The target is a beta-aspartyl-peptidase from the Bacteroidota/Chlorobiota group.

Target sequence: MITRISLLFLISFSAIAQANSDESSIRNLLAKQNKLWNQGDIPGFMAYYNHSEDLKFIGKNGITQGWDATLARYLKSYPNQEAMGQLTFDIIEVDVTASKTAWVIGKWHLARPKLGDVGGHFTLLLKKVKGKWLIFRDHTS

Starting minibinder sequence: SLELELALSEFFIAIAERAIAKNEKKLEELDEIEKENKGNYLKDFKDVVENALVEAKAKLEFFEKAKAELEKMRAEVRREIREERRSGGGGSSQ

Here is the predicted structure of the unmutated complex.
């Protein structure tokens, strides 16, 4: 006879395995973003943000509401390859906080030989929507 | 086995306790940021952390109850073994 307690342990181990898989998916998502930025593809970079008016990007110059406005903000701030530089992410923490939510803390750095390097920290709130992880809140300093 | 299940309950209790401590620290950090910036833009981040805390506390409570039940089962088994040894393996009254 399988006790209710034994079944819960099995379910709990499955949840740990799923969380590990979700963490790997999120780390891969960020690596893909990094690659797309370094290819000069800002629209491709933006594909990992939730494509809706609910998106918020919180940066040094204030809050940008919505996907379209966030794309426009990136294109204005990084109009050419010299401004975009070469992006590196240093991921400090990926925390799958529930089955469909996750938290990322990291550092970003742009190597820009002519314009000078810039960098900062970011905190991301991600949600899993129809099996896909998307950024809903980006607090970049 | 009963000993394995007890070890598993303690393992999951420890996981839940670490999740609680981590998220309590995140709330403290978010509260400090709000004091400095006087903005409400962190509400969604705080909501996620608060939901994670609710979930972790519920898991902690559940596994603590499971551990207590398993400890009762172990005590019953140990009592039965002592009764059997004392009576030479003969029957004993409840």

All structures and binding effects described here come from computation rather than measurement.

Trial 1 makes the substitutions Leu30→Val, Phe45→Leu and Phe63→Ala in the starting binder, and the variant is far less likely to bind, by the model. In the parent, Leu30 of the first helix and Phe45 of the second both rest against target Trp103, while Phe63 meets target Leu8 and Phe9. The variant has no reliable placement on the target. Shrinking all three side chains probably removes too much nonpolar surface, and the parent is kept.

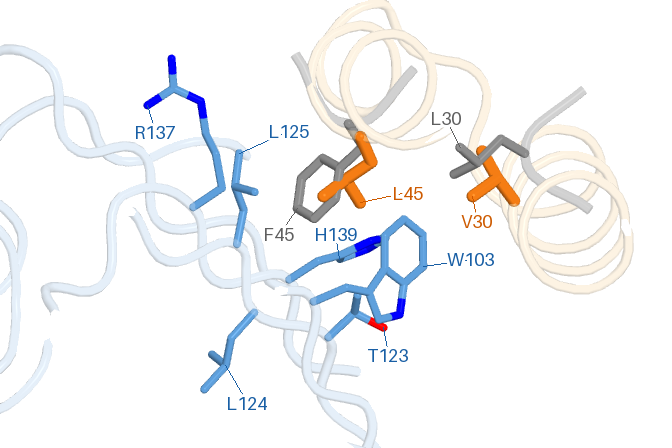
Phe45→Leu and Leu30→Val near target Trp103, Thr123, Leu125 and Arg137, with old side chains in gray, new ones in orange and target residues in blue. Throughout, dashed lines are the polar contacts of just the one model drawn; the text goes by what most predictions agree on, which may be fewer bonds.

Trial 2 introduces Ile33→Gln, which is predicted to bind better. Ile33, in the binder's first helix, has no lasting contact with the target, whereas the longer, polar glutamine grazes target His139. Binder Lys22 also gains a salt bridge to target Glu93. Both may help, although so light a touch hardly explains the gain alone. This variant becomes the parent.

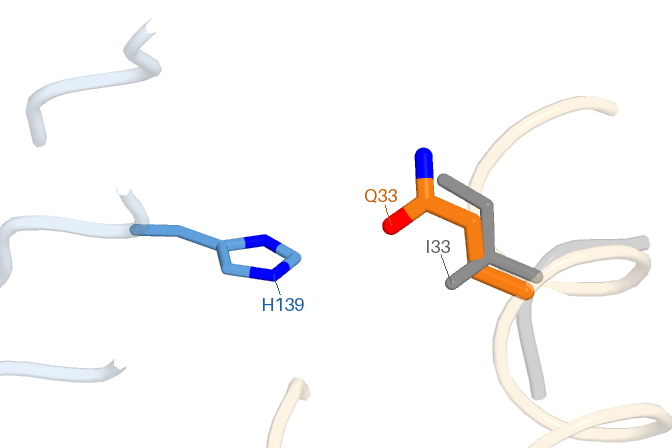
Ile33→Gln beside target His139.

Trial 3 pairs Leu30→Ile with Phe63→Ile and ranks lower. Binder residue 30 now only brushes target Trp103, and residue 63 loses its hold on target Phe9. Both replacements are hydrophobic, which suggests that shape and reach matter here as well as nonpolar character. Neither is kept.

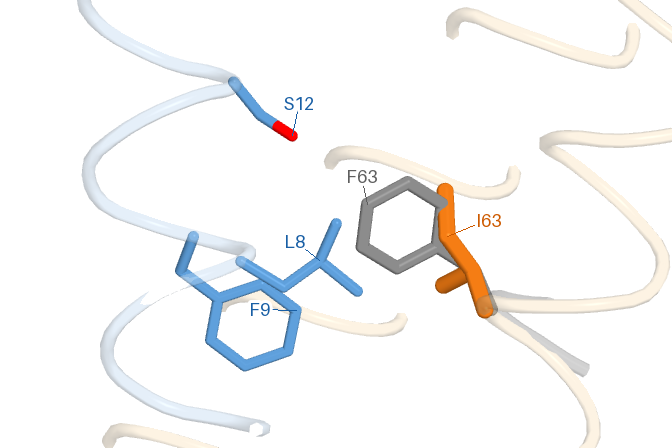
Phe63→Ile near target Leu8, Phe9 and Ser12.

Trial 4 combines Glu5→Asp, Leu30→Gln and Gln33→Glu, and predicted binding is much worse. No dependable complex emerges, so only the old contacts offer clues. Aspartate may be too short to reproduce the hydrogen bond from binder Glu5 to target Ser6, and glutamine puts a polar group where leucine lay against target Trp103. The effects cannot be separated, and the parent stands.

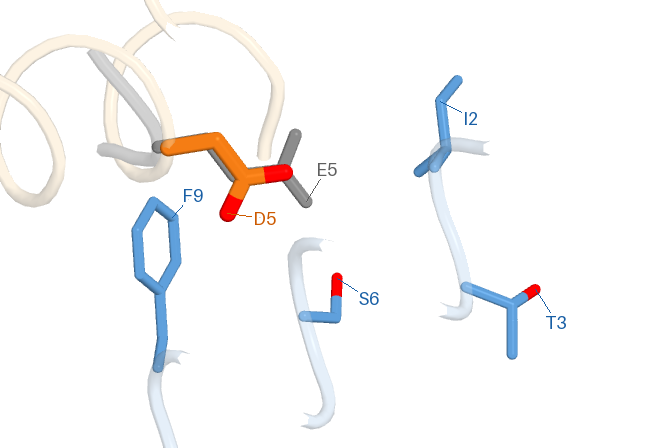
Glu5→Asp near target Ile2, Ser6 and Phe9.

With Tyr41→Thr, Phe45→Thr and Phe63→Ala, trial 5 ranks far lower. In the parent, Tyr41 in the binder's connecting loop touches target Ile63, Phe45 lies among target Trp103, Thr123, Arg137 and His139, and Phe63 meets target Phe9. The model cannot seat the variant with any certainty, plausibly because small side chains fail to cover what three rings did. The variant is discarded.

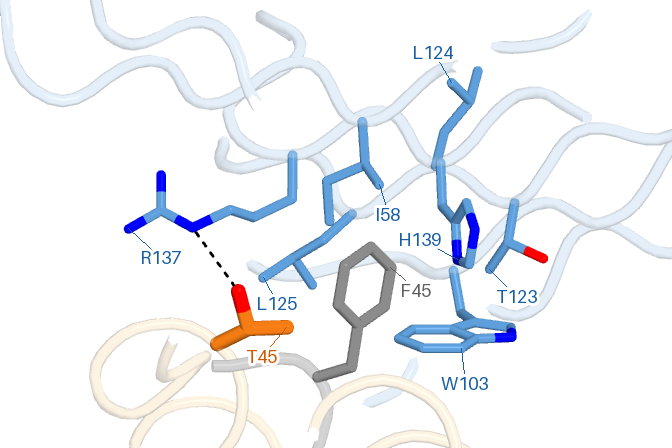
Phe45→Thr among target Trp103, Thr123, Arg137 and His139.

Trial 6 brings in Leu8→Phe and Asn37→Arg, making the binder more likely to bind, by the model. In the first helix, Phe8 keeps leucine's partners, target Phe9 and Phe13, and offers them an aromatic face. In the loop, Arg37 reaches out to hydrogen-bond with the backbone of target Gly59, where asparagine had no stable contact. Binder Phe11 also gains target Ile16, and binder Leu70 gains target Phe9. Either substitution could be responsible, and both are carried forward.

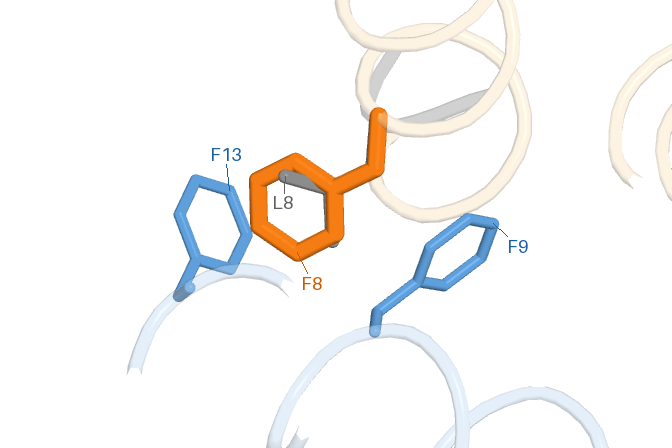
Leu8→Phe beside target Phe9 and Phe13.

Trial 7, Ser9→Ala with Tyr41→Gln, is predicted to bind worse. Alanine preserves serine's contact with target Phe9. Glutamine, however, only skims target Ile58 and Ile63, whereas the tyrosine ring sat against target Ile58 and His139. A new hydrogen bond from binder Arg37 to target His139 apparently does not compensate, and the parent is retained.

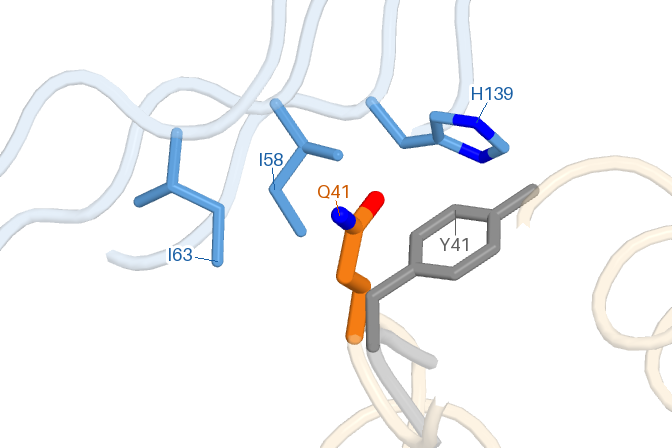
Tyr41→Gln near target Ile58, Ile63 and His139.

Trial 8 tests Ser9→Ala alone, and the ranking is essentially unchanged. Either small side chain lies against target Phe9, so the serine hydroxyl seems dispensable. This points to Tyr41→Gln as the likely cost in trial 7. The parent keeps Ser9.

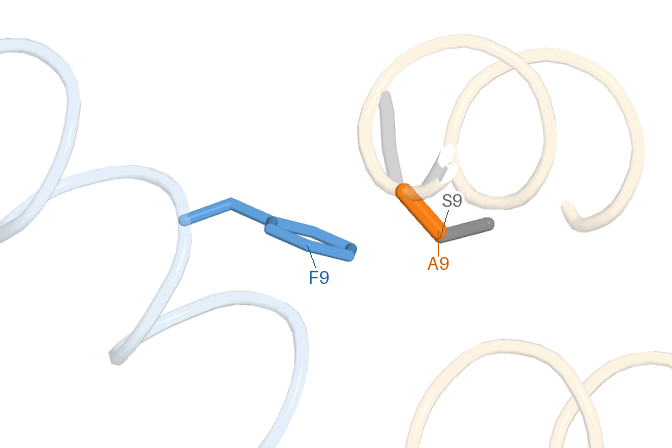
Ser9→Ala beside target Phe9.

In trial 9, Phe45→His, Phe62→Leu and Phe63→Tyr together rank higher. All three lie in the binder's second helix. His45 retains target Trp103, Leu125 and Arg137 but gives up Thr123 and His139, and Leu62 keeps only a faint contact with target Leu8. Tyr63 stays against target Leu8 and trades Phe9 for Ser12, with which it forms a hydrogen bond. A ring bearing a hydroxyl suits this mixed nonpolar and polar patch and may explain the gain, but it is not tested alone. All three enter the parent.

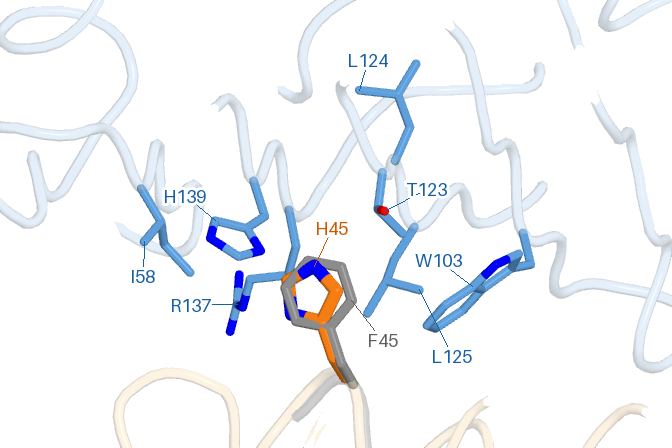
Phe45→His among target Trp103, Thr123, Leu125, Arg137 and His139.

Trial 10 makes Ala7→Lys, Glu29→Tyr and Asn51→Asp, and predicted binding is better. Binder positions 7 and 51 have no persistent target contact before or after. Tyr29, in the first helix, lays its ring against target Ile105, a nonpolar surface that glutamate left unused, making it the likeliest contributor. Binder Gln33 also settles against target His139, and binder Val48 and Ala52 gain target Thr101 and Thr97, respectively, while His45 leaves target Trp103. The variant becomes the parent.

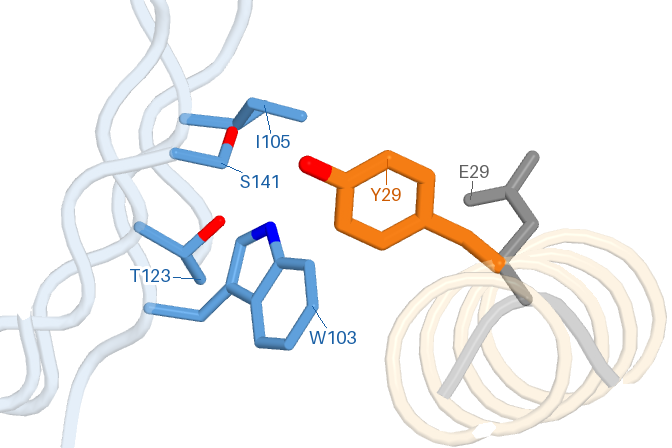
Glu29→Tyr near target Trp103 and Ile105.

Trial 11 applies Glu5→Met, Tyr63→Ile and Leu70→Tyr, leaving the design far less likely to bind, by the model. Methionine still touches target Phe9 but loses the hydrogen bond to target Ser6. Isoleucine gives up target Leu8 and Ser12, hydrogen bond included, for a glancing contact with Phe9. Tyr70 keeps leucine's partners, target Ile5 and Phe9. The losses at binder positions 5 and 63 probably outweigh a new contact between binder Met73 and target Ile2, and the parent stays.

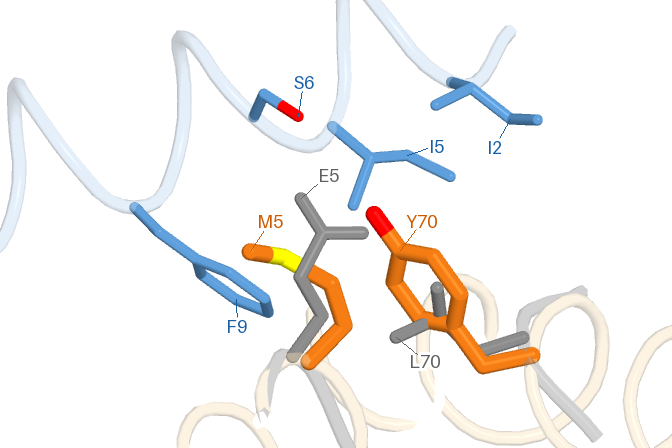
Leu70→Tyr and Glu5→Met near target Ile2, Ile5, Ser6 and Phe9.

Trial 12 joins Phe12→Leu to Leu42→Asn and ranks much lower. Binder Phe12 spans target Phe9, Ser12, Phe13 and Ile16, but leucine reaches only Phe9 and Ser12. Binder Phe11 also loses target Phe13 and Ile16, and the bond from binder Glu5 to target Ser6 disappears, suggesting a wider loosening along the target helix. In the loop, Asn42 scarcely meets target His139, against which leucine rested. Gains elsewhere, including His45 returning to target Trp103, do not rescue the variant, and it is dropped.

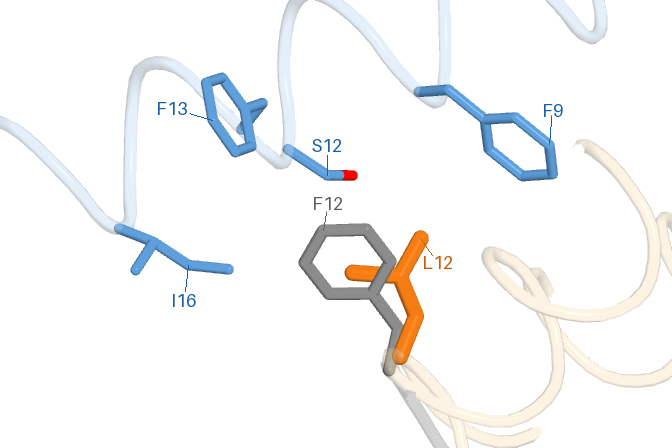
Phe12→Leu near target Phe9, Ser12, Phe13 and Ile16.

Trial 13 makes Glu24→Lys, Tyr41→Gln and Lys59→Leu, and is predicted to bind about as well as the parent. Binder positions 24 and 59 remain without regular target contact. Gln41 loses target His139 but this time stays firmly against target Ile58, which may be why it is tolerated here and seemingly not in trial 7. The other substitutions could also mask a cost. None is adopted.

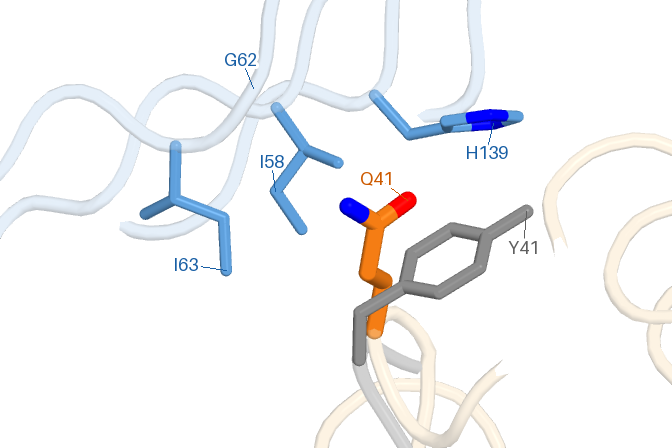
Tyr41→Gln near target Ile58 and His139.

Trial 14 combines Ser9→Ala, Val49→Ile and Ala68→Val, with little change in rank. Ala9 still meets target Phe9, Ile49 meets target Trp103 as valine did, and binder position 68 stays off the interface. Binder Glu69 loses target Ile5 at no evident net cost. The added bulk finds no new partner, and the parent is kept.

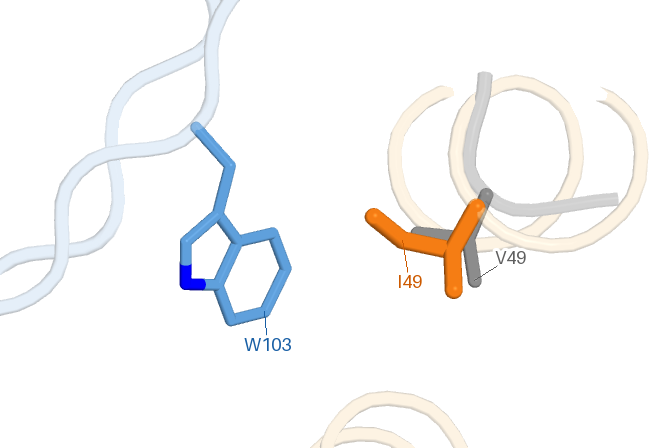
Val49→Ile beside target Trp103.

With Glu5→His and Arg37→Gln, the trial 15 variant is about as likely to bind as the parent, by the model. His5 preserves the hydrogen bond to target Ser6 and the contact with Phe9, and adds Ile2, so a negative charge seems unnecessary here. Gln37 loses the bond to target Gly59 and only brushes Lys60. Binder Glu55 gains target Ala98 as binder Ala52 leaves target Thr97. The changes may offset one another or may each matter little, and the parent remains.

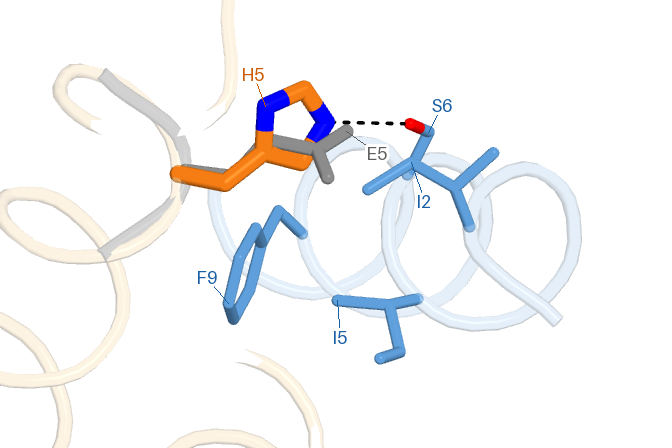
Glu5→His near target Ile2, Ser6 and Phe9.

Trial 16 returns to Ser9→Ala alone, and predicted binding stays about the same. The contact with target Phe9 persists, as in trial 8, and the substitution is not carried forward.

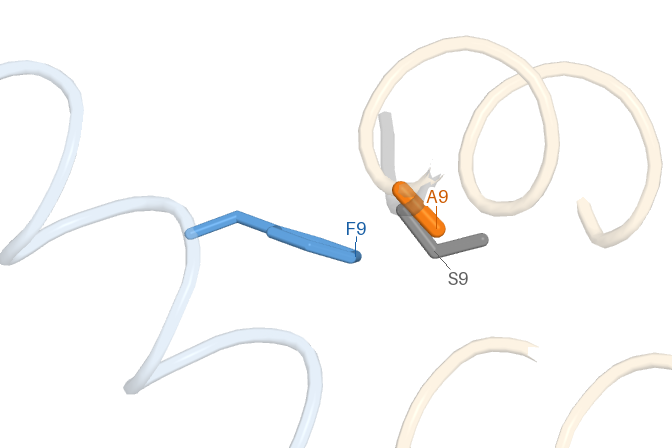
Ser9→Ala next to target Phe9.

The best design overall is the trial 10 variant, which ranks far higher than the start and has a confidently predicted interface. It carries Ala7→Lys, Leu8→Phe, Glu29→Tyr, Ile33→Gln, Asn37→Arg, Phe45→His, Asn51→Asp, Phe62→Leu and Phe63→Tyr.

Final sequence: SLELELKFSEFFIAIAERAIAKNEKKLEYLDEQEKERKGNYLKDHKDVVEDALVEAKAKLELYEKAKAELEKMRAEVRREIREERRSGGGGSSQ

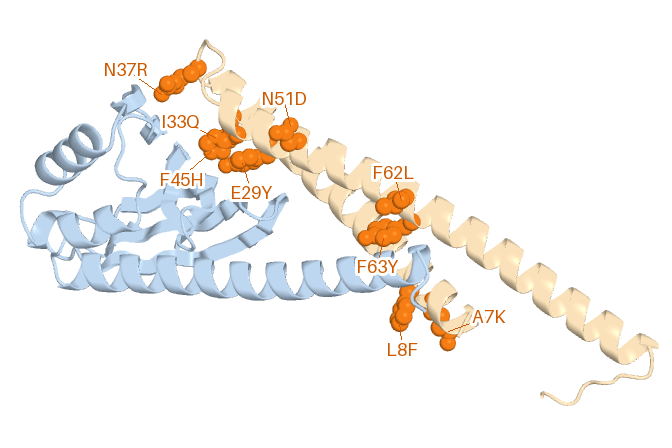
The final complex, with the target in pale blue, the binder in pale orange and side chains that differ from the start as orange spheres.

The predictions favor a binder that covers two surfaces of this target. Along the target helix from Ile5 to Ile16, they favor aromatic rings at binder positions 8, 11 and 12, and a tyrosine at 63 that can hydrogen-bond to target Ser12. Binder position 5 appears to need a side chain able to bond with target Ser6, as glutamate and histidine do, while serine or alanine serves equally at 9.

On the target's strands, the predictions favor binder Leu30 and a valine or isoleucine at 49 against target Trp103, and Tyr29 against target Ile105. A ring suits binder position 45, where histidine ends up beside target Leu125 and bonded to the backbone of target Thr123. Binder Gln33, Tyr41 and Leu42 gather around target His139. Salt bridges complete this surface, from binder Lys22 and Lys26 to target Asp95 and from binder Asp44 to target Arg137.

The substitutions to avoid, by the model, are those that replace the rings at binder positions 12, 45 or 63 with smaller nonaromatic side chains, or exchange Leu30 for a β-branched or polar residue. Every variant with such a change ranks lower, although each carries other substitutions too, so these preferences remain inferences.